The target was the toxin HigB-2 from Methanosarcinales.

Target sequence: MVDVKFEAVPEFRKELKKLSKKYRSLNNDFENFQKVLTKTLPNHTSGTFEISGLGANVKTPIYKVKNFRSRDFRGKGCRSGFRIIYAHMQDSEKIIFIEIYHKSNKSNHVVETIKKYFEEI

Starting minibinder sequence: SEEIEIYKKMTETEEGLERVAQMIYDAISNGDFEEAEILLEAFPKEDEDYLYFKILYEVNKEESQ

Here is the predicted structure of the unmutated complex.
Amino acid sequence: MVDVKFEAVPEFRKELKKLSKKYRSLNNDFENFQKVLTKTLPNHTSGTFEISGLGANVKTPIYKVKNFRSRDFRGKGCRSGFRIIYAHMQDSEKIIFIEIYHKSNKSNHVVETIKKYFEEI
Amino acid sequence: SEEIEIYKKMTETEEGLERVAQMIYDAISNGDFEEAEILLEAFPKEDEDYLYFKILYEVNKEESQ
């Protein structure tokens, strides 16, 4: 069993708090996701994709979760409509959550937030 | 059991499969592990969500003890 350390940047914490006021199951759904991810790493969960096009100076692998299961949503295809962005620090088995949003509020993730924390140089 | 066969039939359509998937997640989230186990028995093991549900079921059931 590999111990996984979960951290989050301030932007993620702010958005999670904001969304959880509207979506009352979200904190529990997020906790469930972390439990599963702990067991699947170094493999990621189904419906999780590495983000490309971040430039050569972002060397840490960054992932987007598109198949997030939630009690508050019963969508087809992308399930709940929540999107989670995280970095996987492979050397230390650390997950750093960067962004959470619902597709009804945003069309895509914000590359600037990723670069703020993970762009080298 | 007769319940398992009913749920297996539901998974034969895309809509029914998603409904059973949501029932599994809801049951685990509610701590209804007996119901979750019945639903998981019916759920296709080759489905991409099966491993997610199986792991979550096992973790949450162990925590409830």

All structures and outcomes described here were computational predictions, assessed at the binding interface, rather than measurements.

## Step 1: I55Y

Carrying I55Y, the binder was predicted to bind worse than the starting design, which remained the incumbent. Ile55, in binder helix 4, had rested against target Val36 and Lys39. Tyrosine kept Lys39 but exchanged Val36 for target Thr40, and binder Asp49 lost its hydrogen bond to target Asn67. A compact aliphatic side chain probably fitted this site better than an aromatic ring.

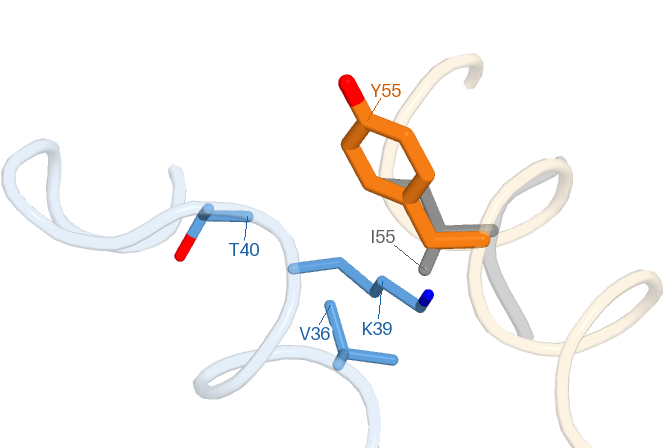
I55Y is shown with the old side chain in gray, the new one in orange, and target Val36, Lys39 and Thr40 in blue. Throughout, dashed lines are the polar contacts of just the one model drawn; a bond that most other predictions lack is treated as absent in the text.

## Step 2: D26E/L56A

Following D26E/L56A, the target was expected to be bound about as well as by the incumbent, which was retained. In binder helix 2, Asp26 had formed salt bridges with target Arg71 and Arg74, whereas glutamate kept only the latter. Binder Leu56 had packed against target Asn32 and Val36, whereas alanine merely grazed Val36. New hydrogen bonds, from binder Tyr52 to the target Phe33 backbone and from binder Asn60 to target Asn32, may have compensated.

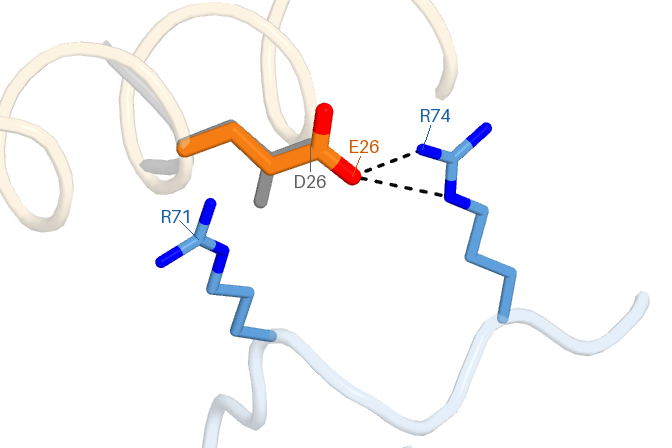
D26E is shown beside target Arg71 and Arg74.

## Step 3: S29K/E48K

Set against the incumbent, the S29K/E48K variant showed far inferior predicted binding and was discarded. Binder Ser29 had lain against target Arg71, and binder loop residue Glu48 had hydrogen-bonded to target Ser46. The variant could not be placed reliably, so its contacts were unknown. Added positive charge plausibly clashed with this arginine-rich surface, although neither replacement was tested alone.

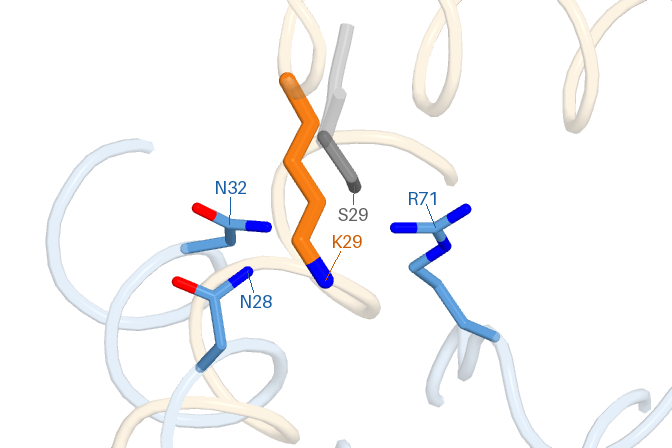
S29K is overlaid on the earlier design's pose, near target Asn28, Asn32 and Arg71.

## Step 4: D26N/V59I

D26N/V59I appeared to leave computed affinity higher, and the variant became the incumbent. Binder Asn26 gave up the salt bridges to target Arg71 and Arg74, keeping only marginal contact with Arg71. In binder helix 4, Ile59 lay against target Lys35 and Lys39, as valine had. The larger side chain may have covered their aliphatic stems better, but the contacts did not clearly explain the gain.

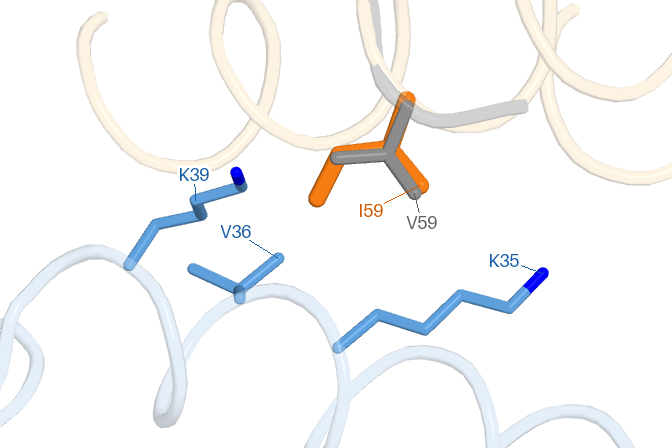
V59I is shown with target Lys35, Val36 and Lys39.

## Step 5: N30D

With N30D installed, the design was modelled as a superior binder and was carried forward. In binder helix 2, the hydrogen bond from Asn30 to target Arg71 gave way to a salt bridge and packing with the same residue. Binder Asn26 also settled against that arginine. A carboxylate of nearly the same size as the amide probably helped by complementing the positive charge.

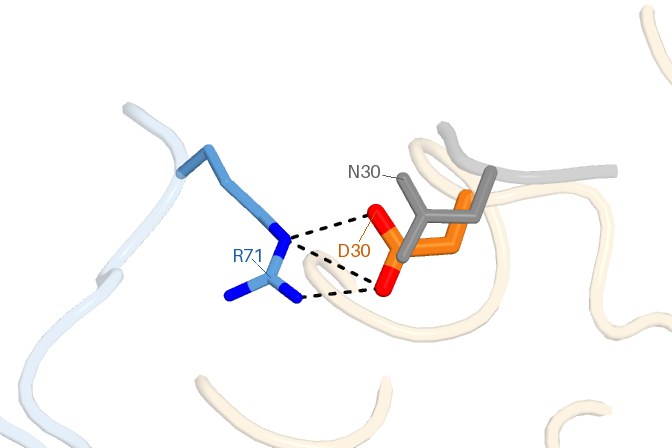
N30D is shown beside target Arg71.

## Step 6: E18Y/Y25N

For E18Y/Y25N, the prediction was far looser binding, and the incumbent stood. Binder Glu18 had engaged target Arg69 and the Arg79 backbone. Binder Tyr25 had hydrogen-bonded to target Asp29 and Asn32 while lying across Arg69, Ser70 and Arg71. No dependable arrangement emerged for the variant. Asparagine was probably too small to span the tyrosine's site, although E18Y may have contributed.

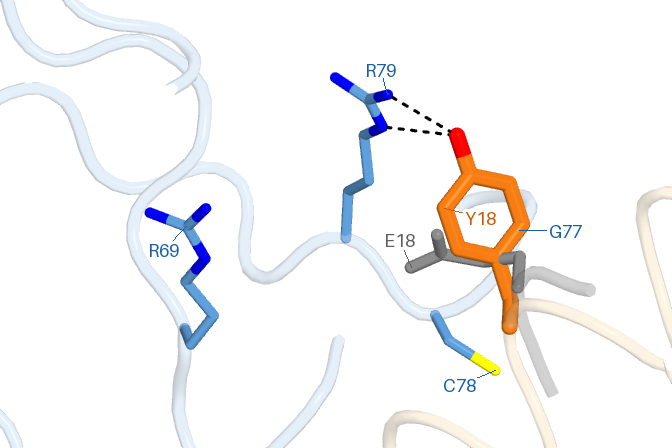
E18Y is shown with target Arg69, Gly77, Cys78 and Arg79.

## Step 7: E18M/N26D

Carrying E18M/N26D, the binder was predicted to bind much like the incumbent, and neither replacement was kept. Binder Met18 traded the glutamate's polar contacts for packing against target Lys76. Binder Asp26 regained salt bridges to target Arg71 and Arg74 but lost the asparagine's hydrogen bond to the target Asp72 backbone. These exchanges may have cancelled, or each may have mattered little.

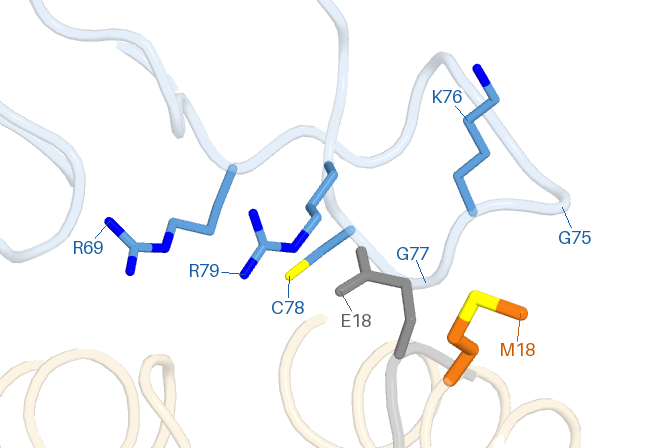
E18M is shown with target Arg69 and the loop from Gly75 to Arg79.

## Step 8: Q22G/F43Y

Following Q22G/F43Y, the target was expected to be bound better, and this variant became the incumbent. In binder helix 2, Gln22 had hydrogen-bonded to target Arg69 and the Ser70 backbone, whereas glycine only brushed target Asp72, Gly77 and Cys78. Binder loop position 43 made no persistent target contact with either side chain.

Elsewhere, binder Tyr25 gained packing against target Cys78, and binder Ser29 and Glu48 gained hydrogen bonds to target Asn32 and Asn67, respectively. Removing the glutamine may have let the target loop settle closer, but an indirect contribution from F43Y could not be excluded.

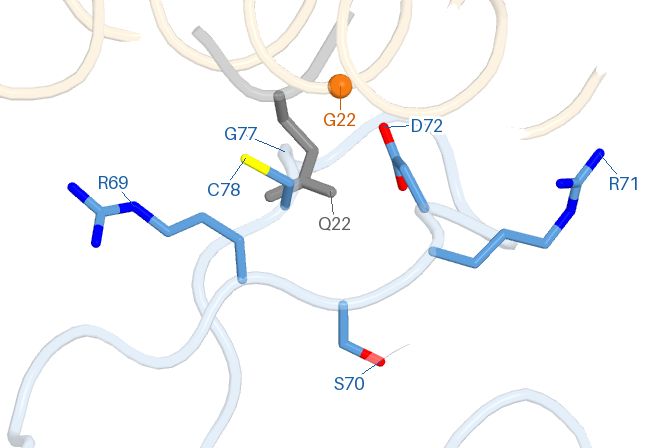
Q22G is shown with target Arg69 to Asp72, Gly77 and Cys78.

## Step 9: A21E/E48L

Compared with the incumbent, A21E/E48L showed far inferior modelled binding and was dropped. Binder Ala21 had scarcely reached target Cys78, and glutamate there formed a salt bridge with target Arg79. Binder Glu48 had already paired with that arginine and hydrogen-bonded to target Ser46 and Asn67, whereas leucine only skimmed Ser46. Loss of this polar network, crowding at position 21, or both may have been responsible.

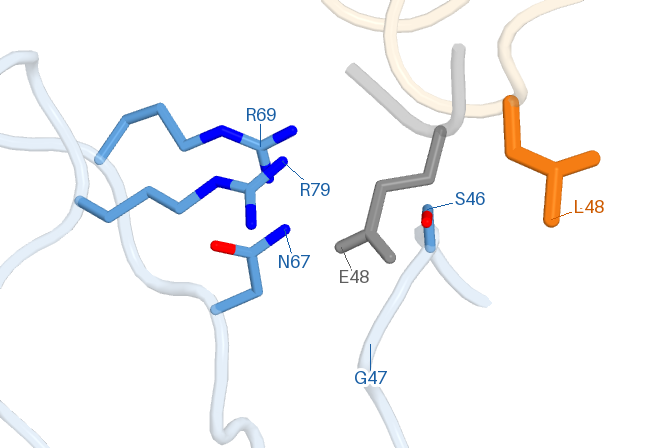
E48L is shown with target Ser46, Gly47, Asn67, Arg69 and Arg79.

## Step 10: E18P/N26D

E18P/N26D seemed to leave predicted affinity about where it was, so the incumbent stayed. Binder Glu18 by now made only glancing contact with target Lys76 and Gly77, and proline was similarly peripheral. Binder Asp26 again exchanged contact with target Asp72 for salt bridges to Arg71 and Arg74. Together with step 7, this suggested that position 18 was permissive and that charge at position 26 offered little net advantage.

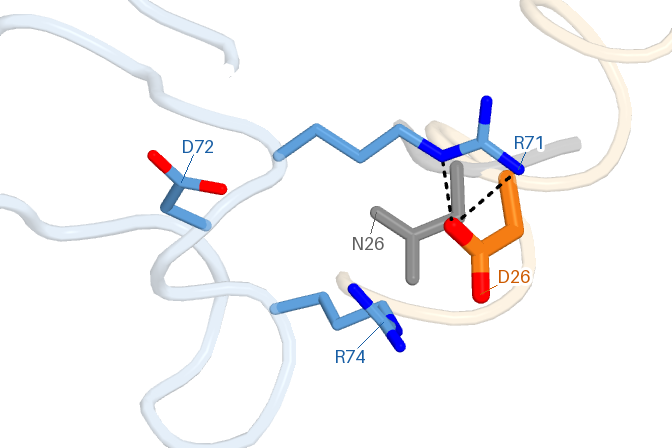
N26D is shown beside target Arg71, Asp72 and Arg74.

## Step 11: L56E

With L56E installed, the design was computed to be a far inferior binder and was rejected. Like leucine, binder Glu56 packed against target Asn32 and Val36, and it added a hydrogen bond to Asn32. However, binder Tyr25 lost its own bond to that residue and its packing against target Asp29. Burying a carboxylate beside a valine was probably costly, and disturbing the tyrosine may have added to the penalty.

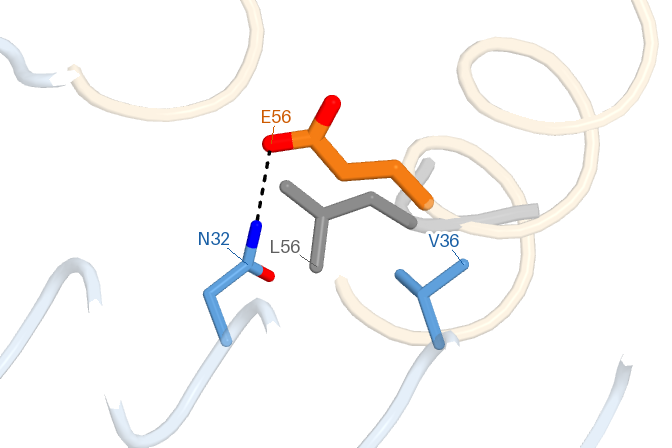
L56E is shown with target Asn32 and Val36.

## Step 12: Y25Q/D49N

Y25Q/D49N was predicted to bind more loosely than the incumbent and was not adopted. Binder Gln25 still lay against target Arg69 and Arg71 and found backbone partners in Ser70 and Gly77, but lacked the tyrosine's hydrogen bonds to target Asp29 and Asn32. In binder helix 4, Asn49 hydrogen-bonded to target Asn67 and Arg69 but forfeited the aspartate's salt bridges to Arg69 and Arg79. Either loss could have explained the decline.

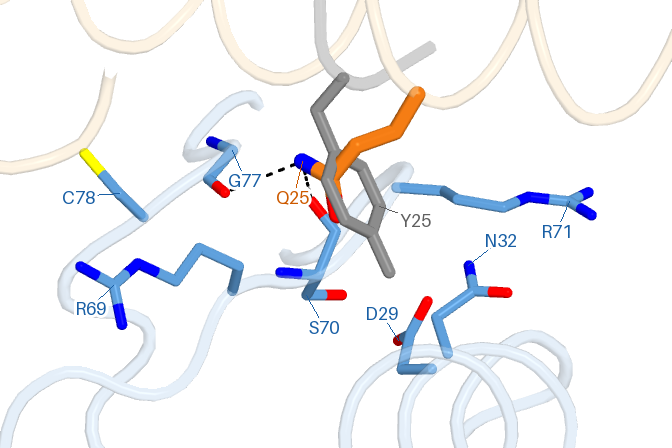
Y25Q is shown with target Asp29, Asn32, Arg69 to Arg71, Gly77 and Cys78.

## Step 13: Y25A/D49Q

Carrying Y25A/D49Q, the binder was expected to bind far worse than the incumbent, which was kept. Its position on the target was too uncertain to assign contacts. Alanine removed the binder ring that had linked the target's helix and loop, and glutamine removed the charge facing target Arg69 and Arg79. The steeper decline than in step 12 might have reflected alanine's shorter reach, although position 49 also differed.

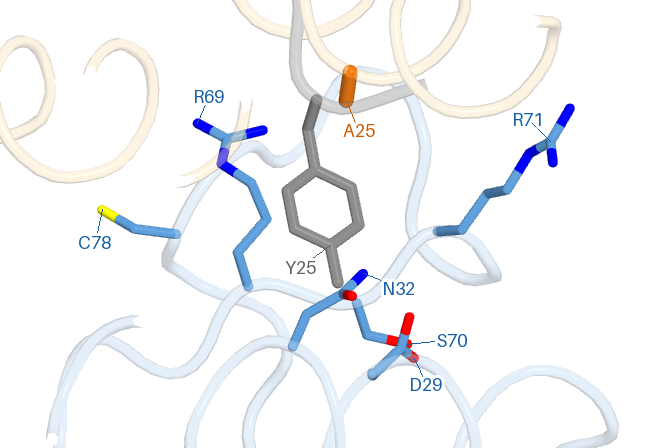
Y25A is shown with target Asp29, Asn32, Arg69 to Arg71 and Cys78.

## Step 14: S29I/L56R

Following S29I/L56R, the target was predicted to be bound far more weakly, and the variant was set aside. Binder Ser29 had hydrogen-bonded to target Asn32, against which binder Leu56 also packed. The variant yielded no trustworthy complex. Isoleucine could not supply the hydroxyl, and arginine, like glutamate in step 11, probably suited the patch around target Val36 poorly; their separate effects were unresolved.

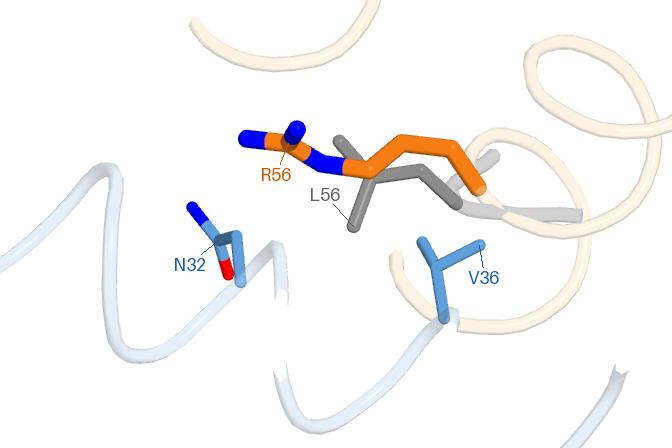
L56R is shown beside target Asn32 and Val36.

## Step 15: G22Q/D30N

Set against the incumbent, G22Q/D30N showed inferior computed binding, and neither reversion was kept. Binder Gln22 recovered its hydrogen bonds to target Arg69 and the Ser70 backbone, while binder Asn30 offered target Arg71 a hydrogen bond in place of a salt bridge. Binder Tyr25 lost contact with target Cys78. The result agreed with steps 5 and 8 but did not isolate the glycine's contribution.

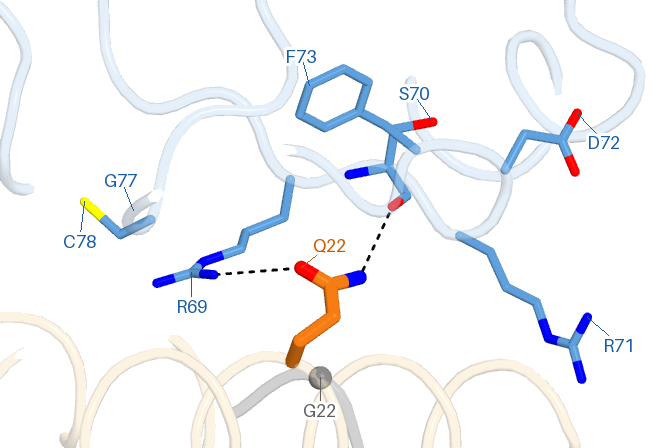
G22Q is shown with target Arg69 to Phe73, Gly77 and Cys78.

## Step 16: A21E/E63D

A21E/E63D appeared to leave modelled affinity far lower, and the incumbent was retained. In binder helix 4, Asp63 preserved the glutamate's salt bridge to target Lys35. Binder Glu21 again paired with target Arg79, while binder Glu48 lost its interactions with target Ser46, Asn67 and Arg79. Glu21 may have competed for the arginine and displaced a more useful network, although A21E was never tested alone.

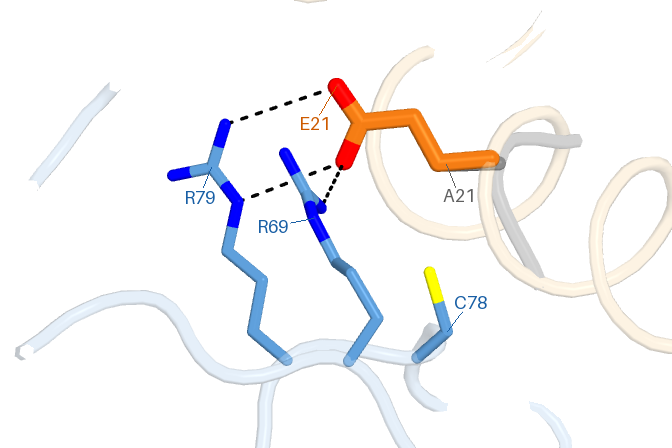
A21E is shown with target Arg69, Cys78 and Arg79.

## Final design and target preferences

The best design came from step 8, carried Q22G/D26N/N30D/F43Y/V59I, and was predicted to bind far better than the start, with a confidently modelled interface.

Final sequence: SEEIEIYKKMTETEEGLERVAGMIYNAISDGDFEEAEILLEAYPKEDEDYLYFKILYEINKEESQ

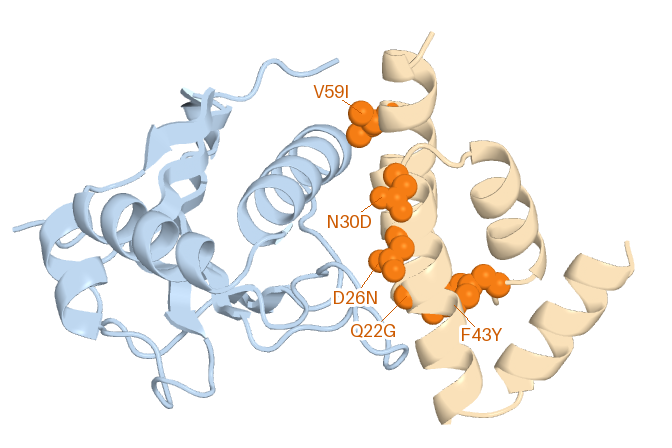
The final complex is shown with the target in pale blue, the binder in pale orange, and side chains that differ from the start as orange spheres.

In binder helix 2, the predictions favored Tyr25, whose ring lay along the target loop while its hydroxyl reached target Asp29 and Asn32, and Asp30 opposite target Arg71, the only gain traced to a single replacement. Small residues at binder positions 22 and 29 were supported only by paired replacements, while positions 18 and 26 appeared tolerant.

In and just before binder helix 4, the favored design placed acidic Glu48 and Asp49 against the target patch of Asn67, Arg69 and Arg79. Binder Tyr52, Ile55, Leu56 and Ile59 supplied nonpolar packing around target Val36, Lys35 and Lys39, and binder Asn60 and Glu63 gave Lys35 polar partners.

The predictions disfavored tyrosine at binder position 55 and glutamate at 56, as well as paired replacements that removed Tyr25, removed the acid at 48 or 49, or introduced Glu21 or Arg56. An added salt bridge did not reliably improve predicted binding, particularly when existing contacts were lost with it.